# Replacing side chains on a nanobody for an ANTAR domain protein

The target is an ANTAR domain-containing protein from Streptomyces: MTDDHVHAIQSLAHELARAGDAGAAARNALTSTVDLAKNGEPDTATDDLCHVIAWFRIELTTAQRAELSRLARALGVDDLVDEAGRPTPTWPHRDEPTPGLDTGSI

The starting nanobody, numbered sequentially along its chain: EVQLQASGGGLVQAGGSLRLSCAASGSLRRYNPMAWYRQSPGKERELVAKSSDRYTEYADSVKGRFTISNDAAKNTVDLQMNSLKPEDTAVYYCNARRFGIFGPEAIEEDVWGQGTQVTVSS

Predicted starting complex, target first:
């Protein structure tokens, strides 16, 4: 239940902190996320985790994305959910920045 | 999707100051970071500053002179530019990166405001 969510947040954050060339700032932010969950705020921690991922442009595997989605839905932060299959608007320019990638149009 | 309106550009003497403002038409909850970019003639668009609730980051060329800030009451992201130099002359663009975390397809989009010209005369 709540402890299961805390454990899941902790596990996910540890995976992200160990991946690739995560810098010290990103690892510190992920540690703070875990502390929120352990201090009885797993919904706040999940919200924070989403924003840490966005700021540091942390790439997630498909499994990690699915787990984060599950946590966000279970913890009432599902307003951060993008629905599967919804088309992205066509952009008139080709050089839009994207996280972890060069610019491109979708 | 949010719309961004940039304002505050103009002509200023070297050493002067300007404040750019980027007003958002709706909630920025799905957006991190908010940023200012600039593009000088003949150069690629470059990041000037970006911010979120907890973090800020600046290009080395503007550190100590520019300050990015959020004004929750006005729903704006502002760029205070002090000690302006001719090399700061550019079109300035505000940007918000929408992030999507859920589902089998993550959707991330940048939203751009119209550019505002900043011209710094020597």
């Amino acid at each position: 239940m709540t402890d299961d969510h805390v454990h899941a947040i902790q596990s996910l954050a540890h995976e992200l902190a160990r991946a690739g060339d995560a810098g010290a700032a990103a690892r510190n932010a992920l540690t703070s996320t875990v502390d929120l969950a352990k201090n009885g705020e797993p919904d706040t921690a999940t919200d924070d985790l989403c924003h840490v991922i966005a700021w540091f442009r942390i790439e997630l595997t498909t499994a990690q994305r699915a787990e984060l989605s599950r946590l966000a839905r279970a913890l009432g932060v599902d307003d951060l959910v993008d629905e599967a299959g919804r088309p992205t608007p066509t952009w008139p320019h080709r050089d839009e920045p994207t996280p972890g990638l060069d610019t491109g149009s979708i | 999707e949010v719309q961004l309106q940039a304002s505050g550009g103009g002509l200023v003497q070297a050493g002067g100051s300007l404040r750019l403002s980027c007003a958002a038409s709706g909630s920025l909850r799905r957006y991190n970071p908010m940023a200012w970019y600039r593009q000088s003639p003949g150069k690629e668009r470059e990041l000037v500053a970006k911010s979120s609730d907890r973090y800020t980051e600046y290009a080395d060329s503007v550190k100590g002179r520019f300050t990015i800030s959020n004004d929750a009451a006005k729903n704006t992201v502002d760029l205070q530019m002090n000690s302006l130099k001719p090399e700061d002359t550019a079109v300035y663009y505000c940007n918000a990166r929408r992030f999507g975390i859920f589902g089998p397809e993550a959707i991330e989009e940048d939203v751009w405001g119209q550019g505002t010209q900043v011209t710094v005369s020597s």

Every structure and outcome here is a computed prediction, not a lab measurement.

## 1. S52N

Any predicted binding penalty from S52N? Yes, a large one. The binder's Ser52, in CDR2, rests against target Trp55. With asparagine, no reliable binding arrangement emerges, perhaps because the larger amide does not fit beside that ring.

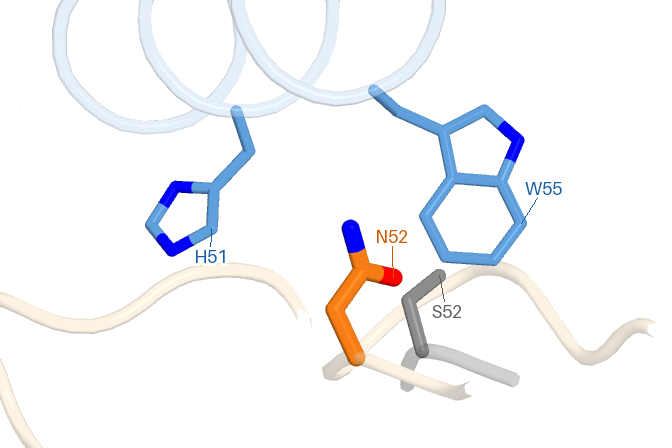
S52N near target His51 and Trp55, with the old side chain gray, the new one orange and target residues blue. The close-ups each come from a single predicted structure, whose polar contacts are dashed; the description keeps to bonds found in a majority of the models.

## 2. R29S+N32S+F102L

Is R29S+N32S+F102L a weaker or stronger partner for the target? Weaker, the prediction says. In CDR1, Ser29 loses arginine's salt bridges to target Asp47 and Asp79, and Ser32 loses asparagine's hydrogen bonds to target His51. In CDR3, Leu102 keeps target Val81 but lets go of Leu68. Any of these losses could contribute.

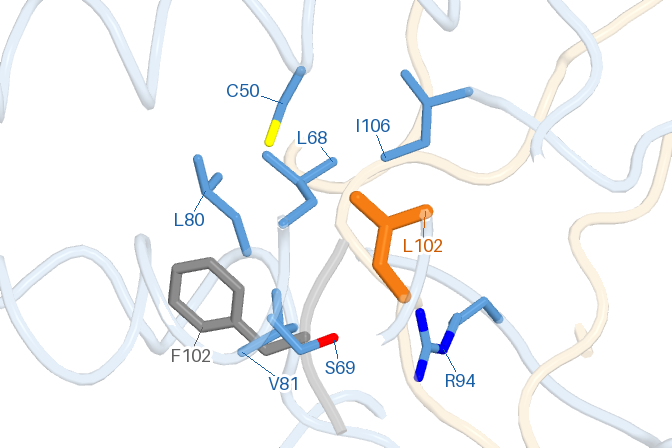
F102L among target residues including Leu68, Leu80 and Val81.

## 3. R29S+R97F+F102I

With R29S+R97F+F102I, is the binder predicted to become less sticky? Yes, much less. Replacing Arg97 in CDR3 removes a positive charge near target Arg57, but Arg29's salt bridges and Phe102's ring go too. The variant cannot be placed reliably, and any relief from repulsion stays hidden.

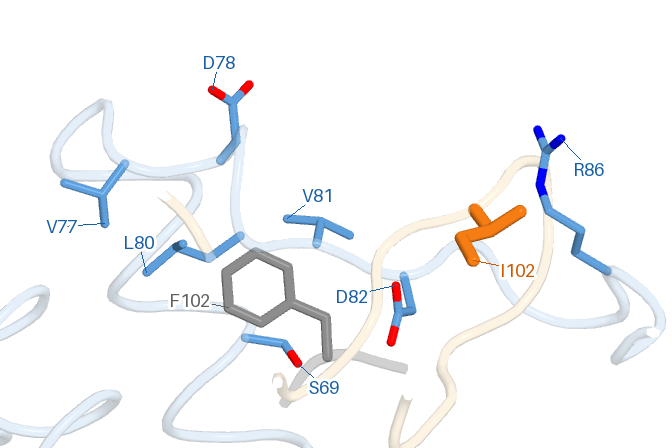
F102I overlaid on the earlier complex, near target Ser69, Val81 and Asp82.

## 4. S51R+F99S+G100Y

Should S51R+F99S+G100Y bind worse than the best design so far? Yes, it is predicted to be far worse, with no settled placement. Binder Ser51 and Gly100 only graze the target, whereas Phe99 lies against its Cys50, His51, Ala54 and Leu80. Losing that ring is a plausible cause, though the added bulk elsewhere may also matter.

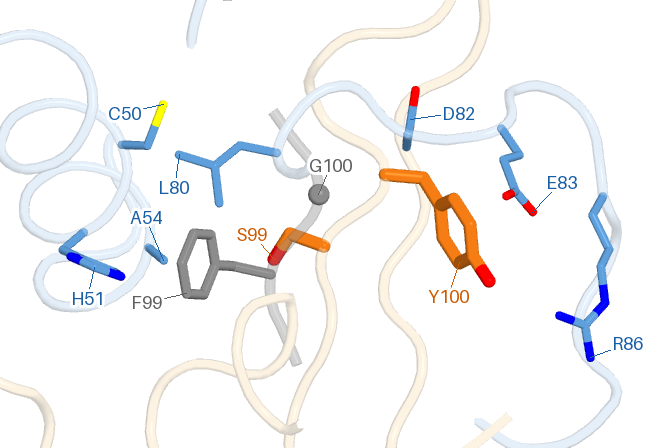
F99S+G100Y with target residues including Cys50, His51, Ala54 and Asp82.

## 5. E57W

Does E57W carry a computed binding penalty? Yes, a heavy one. Glu57 in the binder's CDR2 touches target Trp55. A second tryptophan might seem a natural stacking partner, but the complex becomes uncertain, suggesting that the bulky ring is hard to accommodate.

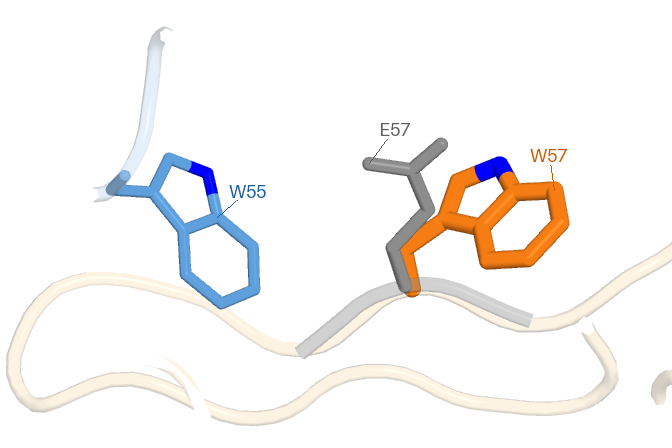
E57W overlaid on the earlier complex, beside target Trp55.

## 6. Y55A+I101T+E108S

Does Y55A+I101T+E108S make a weaker or stronger partner? Far weaker in the prediction, which finds no dependable fit. Binder Tyr55 covers target Trp55 and Phe56, while binder Ile101 meets target Cys50 and Leu68. Alanine and threonine offer less nonpolar surface, a likelier problem than losing the binder's Glu108, which has no lasting contact.

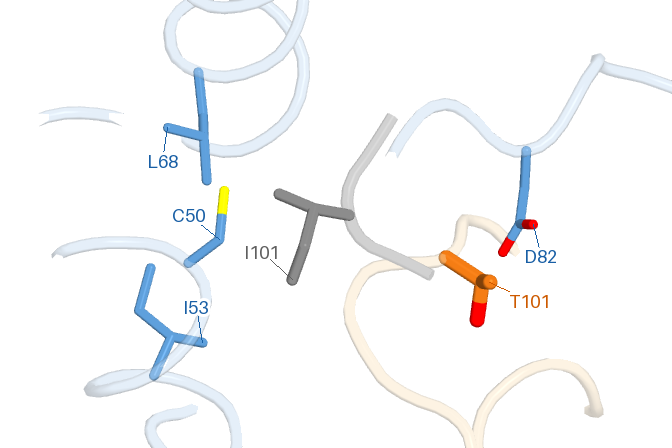
I101T overlaid on the earlier complex, near target Cys50, Ile53 and Leu68.

## 7. N32S

Does N32S alone make the modelled binder less sticky? Yes, much less. Binder Asn32 hydrogen-bonds to target His51 and touches Ala54; the shorter serine hardly reaches either. The binder shifts, and its Arg98 loses a salt bridge to target Asp82. The contacts do not explain why variant 2, which includes this replacement, suffers less.

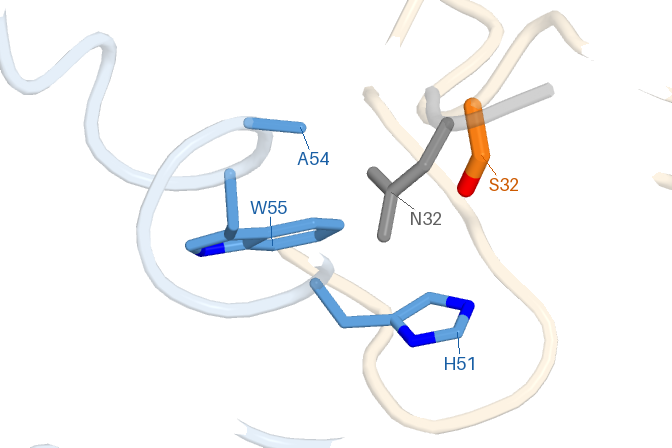
N32S beside target His51, Ala54 and Trp55.

## 8. K50L+A106D

Should we expect K50L+A106D to bind worse than the best design so far? Yes, far worse. Lys50 in CDR2 leans on target Trp55, and Ala106 in CDR3 on target Arg65. Aspartate could in principle pair with that arginine, but no trustworthy complex forms, and neither replacement can be singled out.

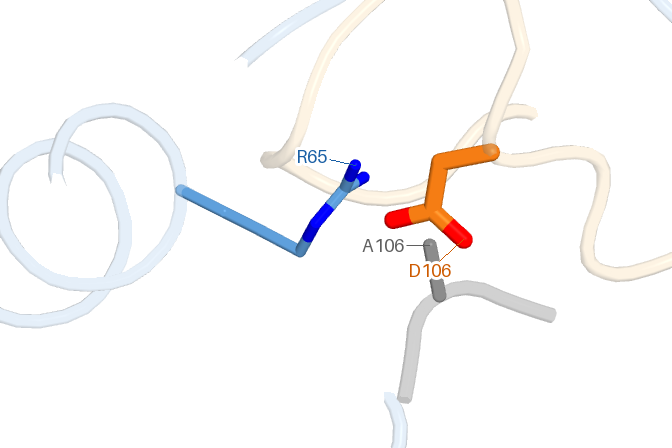
A106D overlaid on the earlier complex, beside target Arg65.

## 9. Y55S+F99L+F102V

Any predicted cost to binding from Y55S+F99L+F102V? Yes, a steep one. The binder gives up aromatic rings facing target Trp55 and Phe56, the patch around Cys50, and Leu68 and Val81. Its position becomes uncertain, probably because the smaller side chains cover these surfaces poorly.

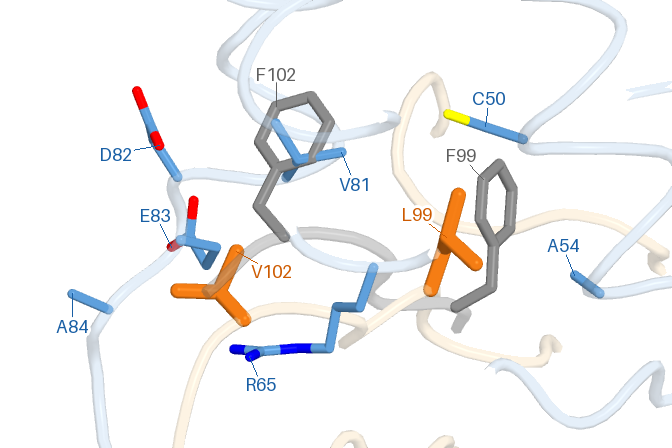
F99L+F102V with target residues including Cys50, Ala54 and Val81.

## 10. Y55F

Is Y55F a weaker or stronger partner? Stronger, by prediction. Without tyrosine's hydroxyl, binder Phe55 keeps target Trp55 and Phe56 and adds Ala29 and Val52. This nonpolar patch seems to prefer a plain ring. The binder also shifts, settling its Arg54 against target Ala29 and Asp48. Y55F is carried forward.

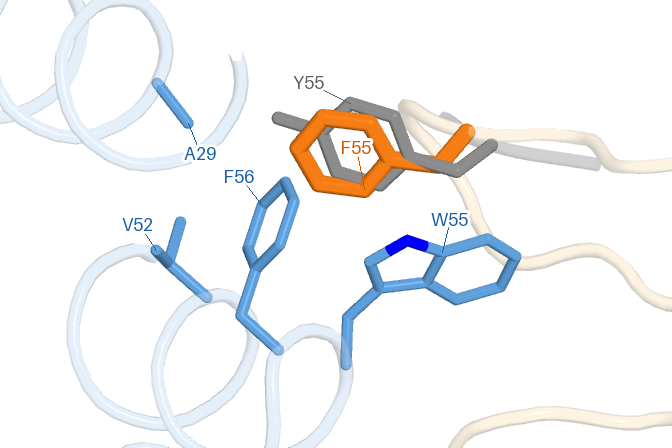
Y55F with target Ala29, Val52, Trp55 and Phe56.

## 11. P33F+F55H

With P33F+F55H, does predicted stickiness drop? Yes, sharply, and no clear binding mode remains. Pro33 in CDR1 touches target Trp55, where phenylalanine may crowd the interface or reshape the loop. Histidine meanwhile brings polarity to the greasy patch that binder Phe55 covers.

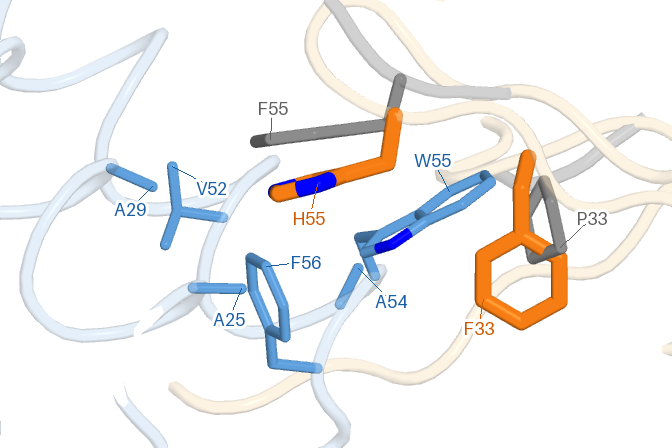
P33F+F55H overlaid on the earlier complex, near target Val52, Trp55 and Phe56.

## 12. N32F+F102W

Should N32F+F102W bind worse than the best design so far? No, it is predicted to bind better. Binder Phe32 trades asparagine's hydrogen bonds for packing across target Cys50, His51, Ala54 and Leu80. Binder Phe102, by now against target Asp82, becomes a tryptophan lying on target Arg65 and Ala66.

As the binder shifts, its Ser52 gains a hydrogen bond to target His51, though its Asp53 approaches the like-charged target Asp47 and Asp48. Broader packing plausibly outweighs the costs. Both replacements are kept and share the credit.

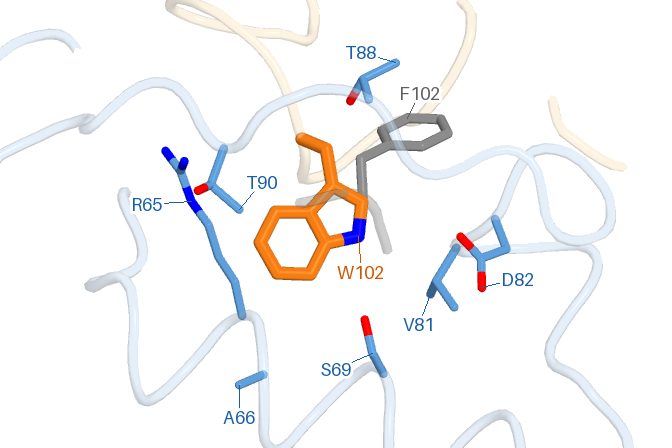
F102W with target residues including Arg65, Ala66 and Asp82.

## 13. D53N+F55K

Any computed binding penalty from D53N+F55K? Yes, a large one, with no convincing fit. Neutralizing binder Asp53 might ease repulsion from target Asp47 and Asp48, but lysine puts a charge where binder Phe55 meets nonpolar side chains. That mismatch is the likelier cause, though it is not tested alone.

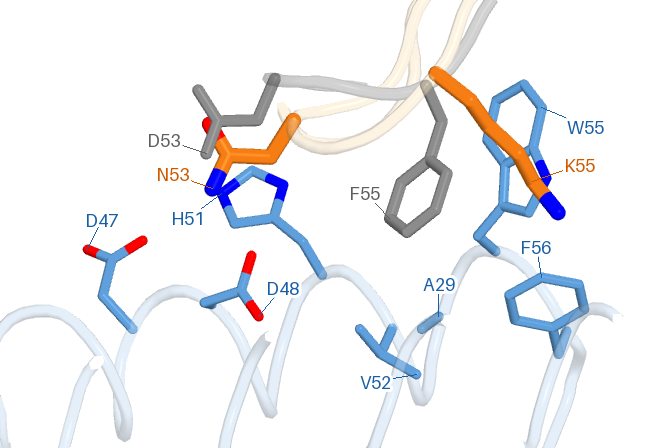
D53N+F55K overlaid on the earlier complex, near target Asp47, Asp48, Trp55 and Phe56.

## 14. R29S+D53S+I101V

Is R29S+D53S+I101V a weaker or stronger partner? Much weaker, as modelled. Binder Ser53 removes the same repulsion but only brushes target His51, and binder Ser29 forfeits arginine's salt bridges. Binder Val101 leaves isoleucine's contacts with target Arg65, Leu68 and Val81 for Ser69 and backbone hydrogen bonds to Leu80 and Asp82. These gains apparently do not compensate.

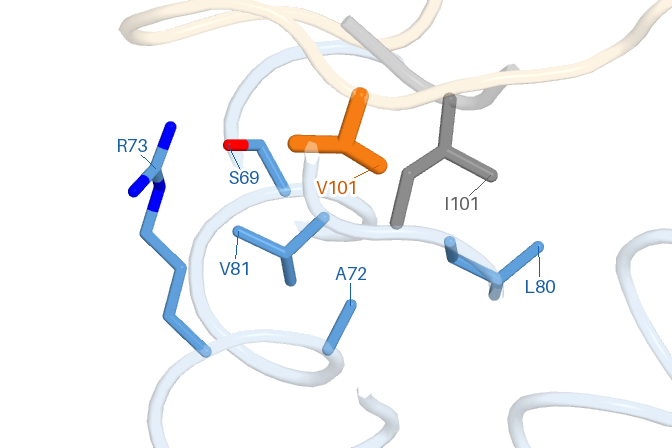
I101V near target Ser69, Leu80 and Val81, with the old binder overlaid on the new complex.

## 15. S51Y+G100S+D110H

Does S51Y+G100S+D110H leave the binder less sticky? No, it is predicted to be stickier. Two CDR3 positions without steady partners now engage: Ser100 hydrogen-bonds to target Asp82, and His110 meets target Ile106. Binder Tyr51, like the serine before it, only skims target Trp55.

The accompanying shift brings framework Trp112 onto target Pro97 and separates binder Arg97 from target Arg57. A wider interface may explain the gain, but no replacement is isolated. All three are carried forward.

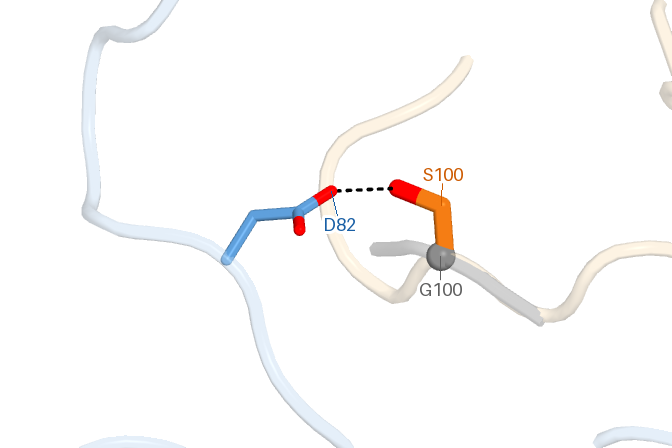
G100S beside target Asp82, with the old binder overlaid on the new complex.

## 16. F32L+P104V

Is F32L+P104V expected to bind worse than the best design so far? Yes, far worse. Binder Leu32 keeps target His51 and Ala54 but lacks phenylalanine's reach to Cys50 and Leu80. Binder Pro104 scarcely meets the target and valine makes no steady contact, yet the proline may brace CDR3: nearby Trp102 loses target Ala66 and Ser69.

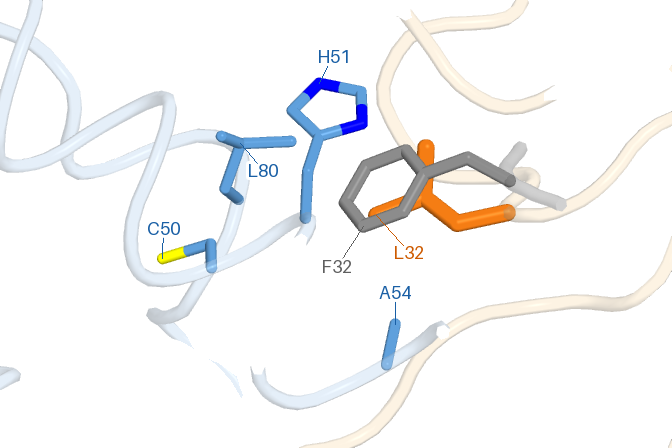
F32L with target Cys50, His51, Ala54 and Leu80.

## 17. S52P+I101L

Any predicted binding penalty from S52P+I101L? Yes, a severe one, leaving the binder's placement unresolved. Proline lacks the hydroxyl of binder Ser52, which hydrogen-bonds to target His51, and may distort CDR2. Leucine branches differently from binder Ile101 and may sit less well against target Arg65, Leu68 and Ser69.

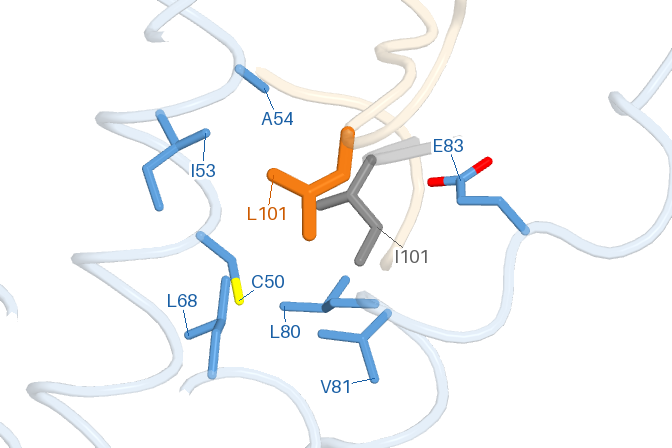
I101L with target residues including Cys50, Leu68 and Val81.

## What this target wants from a binder

The best design overall is variant 15, which carries N32F+S51Y+Y55F+G100S+F102W+D110H and is predicted to bind far better than the start.

Its sequence: EVQLQASGGGLVQAGGSLRLSCAASGSLRRYFPMAWYRQSPGKERELVAKYSDRFTEYADSVKGRFTISNDAAKNTVDLQMNSLKPEDTAVYYCNARRFSIWGPEAIEEHVWGQGTQVTVSS

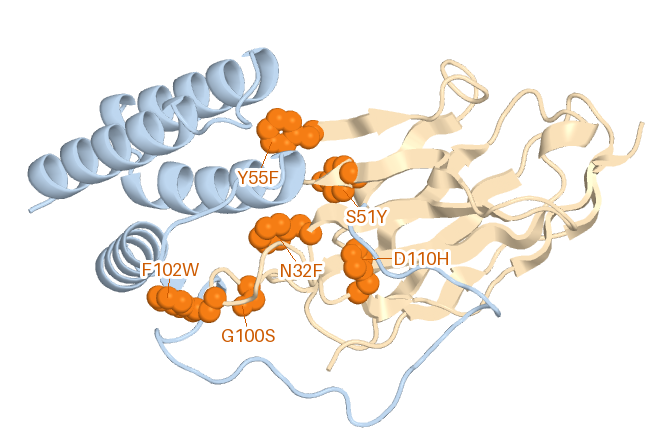
The final complex, with the target pale blue, the binder pale orange and side chains that differ from the start as orange spheres.

The predictions favor aromatic side chains against the target's helices. The clearest case is binder Phe55, which outperforms tyrosine on the patch formed by target Ala29, Val52, Trp55 and Phe56. Binder Phe32 and Phe99 cover the area around target Cys50 and Ala54, while binder Ile101 and Trp102 lie along target Arg65 and Ser69. Support for these comes from combined replacements.

Around that core, the favored design answers the target's aspartates with salt bridges from binder Arg29, Arg30 and Arg54 and a hydrogen bond from Ser100. Its His110 and Trp112 extend the interface onto the target's C-terminal loop.

The predictions argue against serine at binder position 32, enlarging binder Ser52 or Glu57 beside target Trp55, and combinations that shrink the core side chains, make them polar or remove Arg29. Variants that remove a charge repulsion while sacrificing established contacts also fare poorly.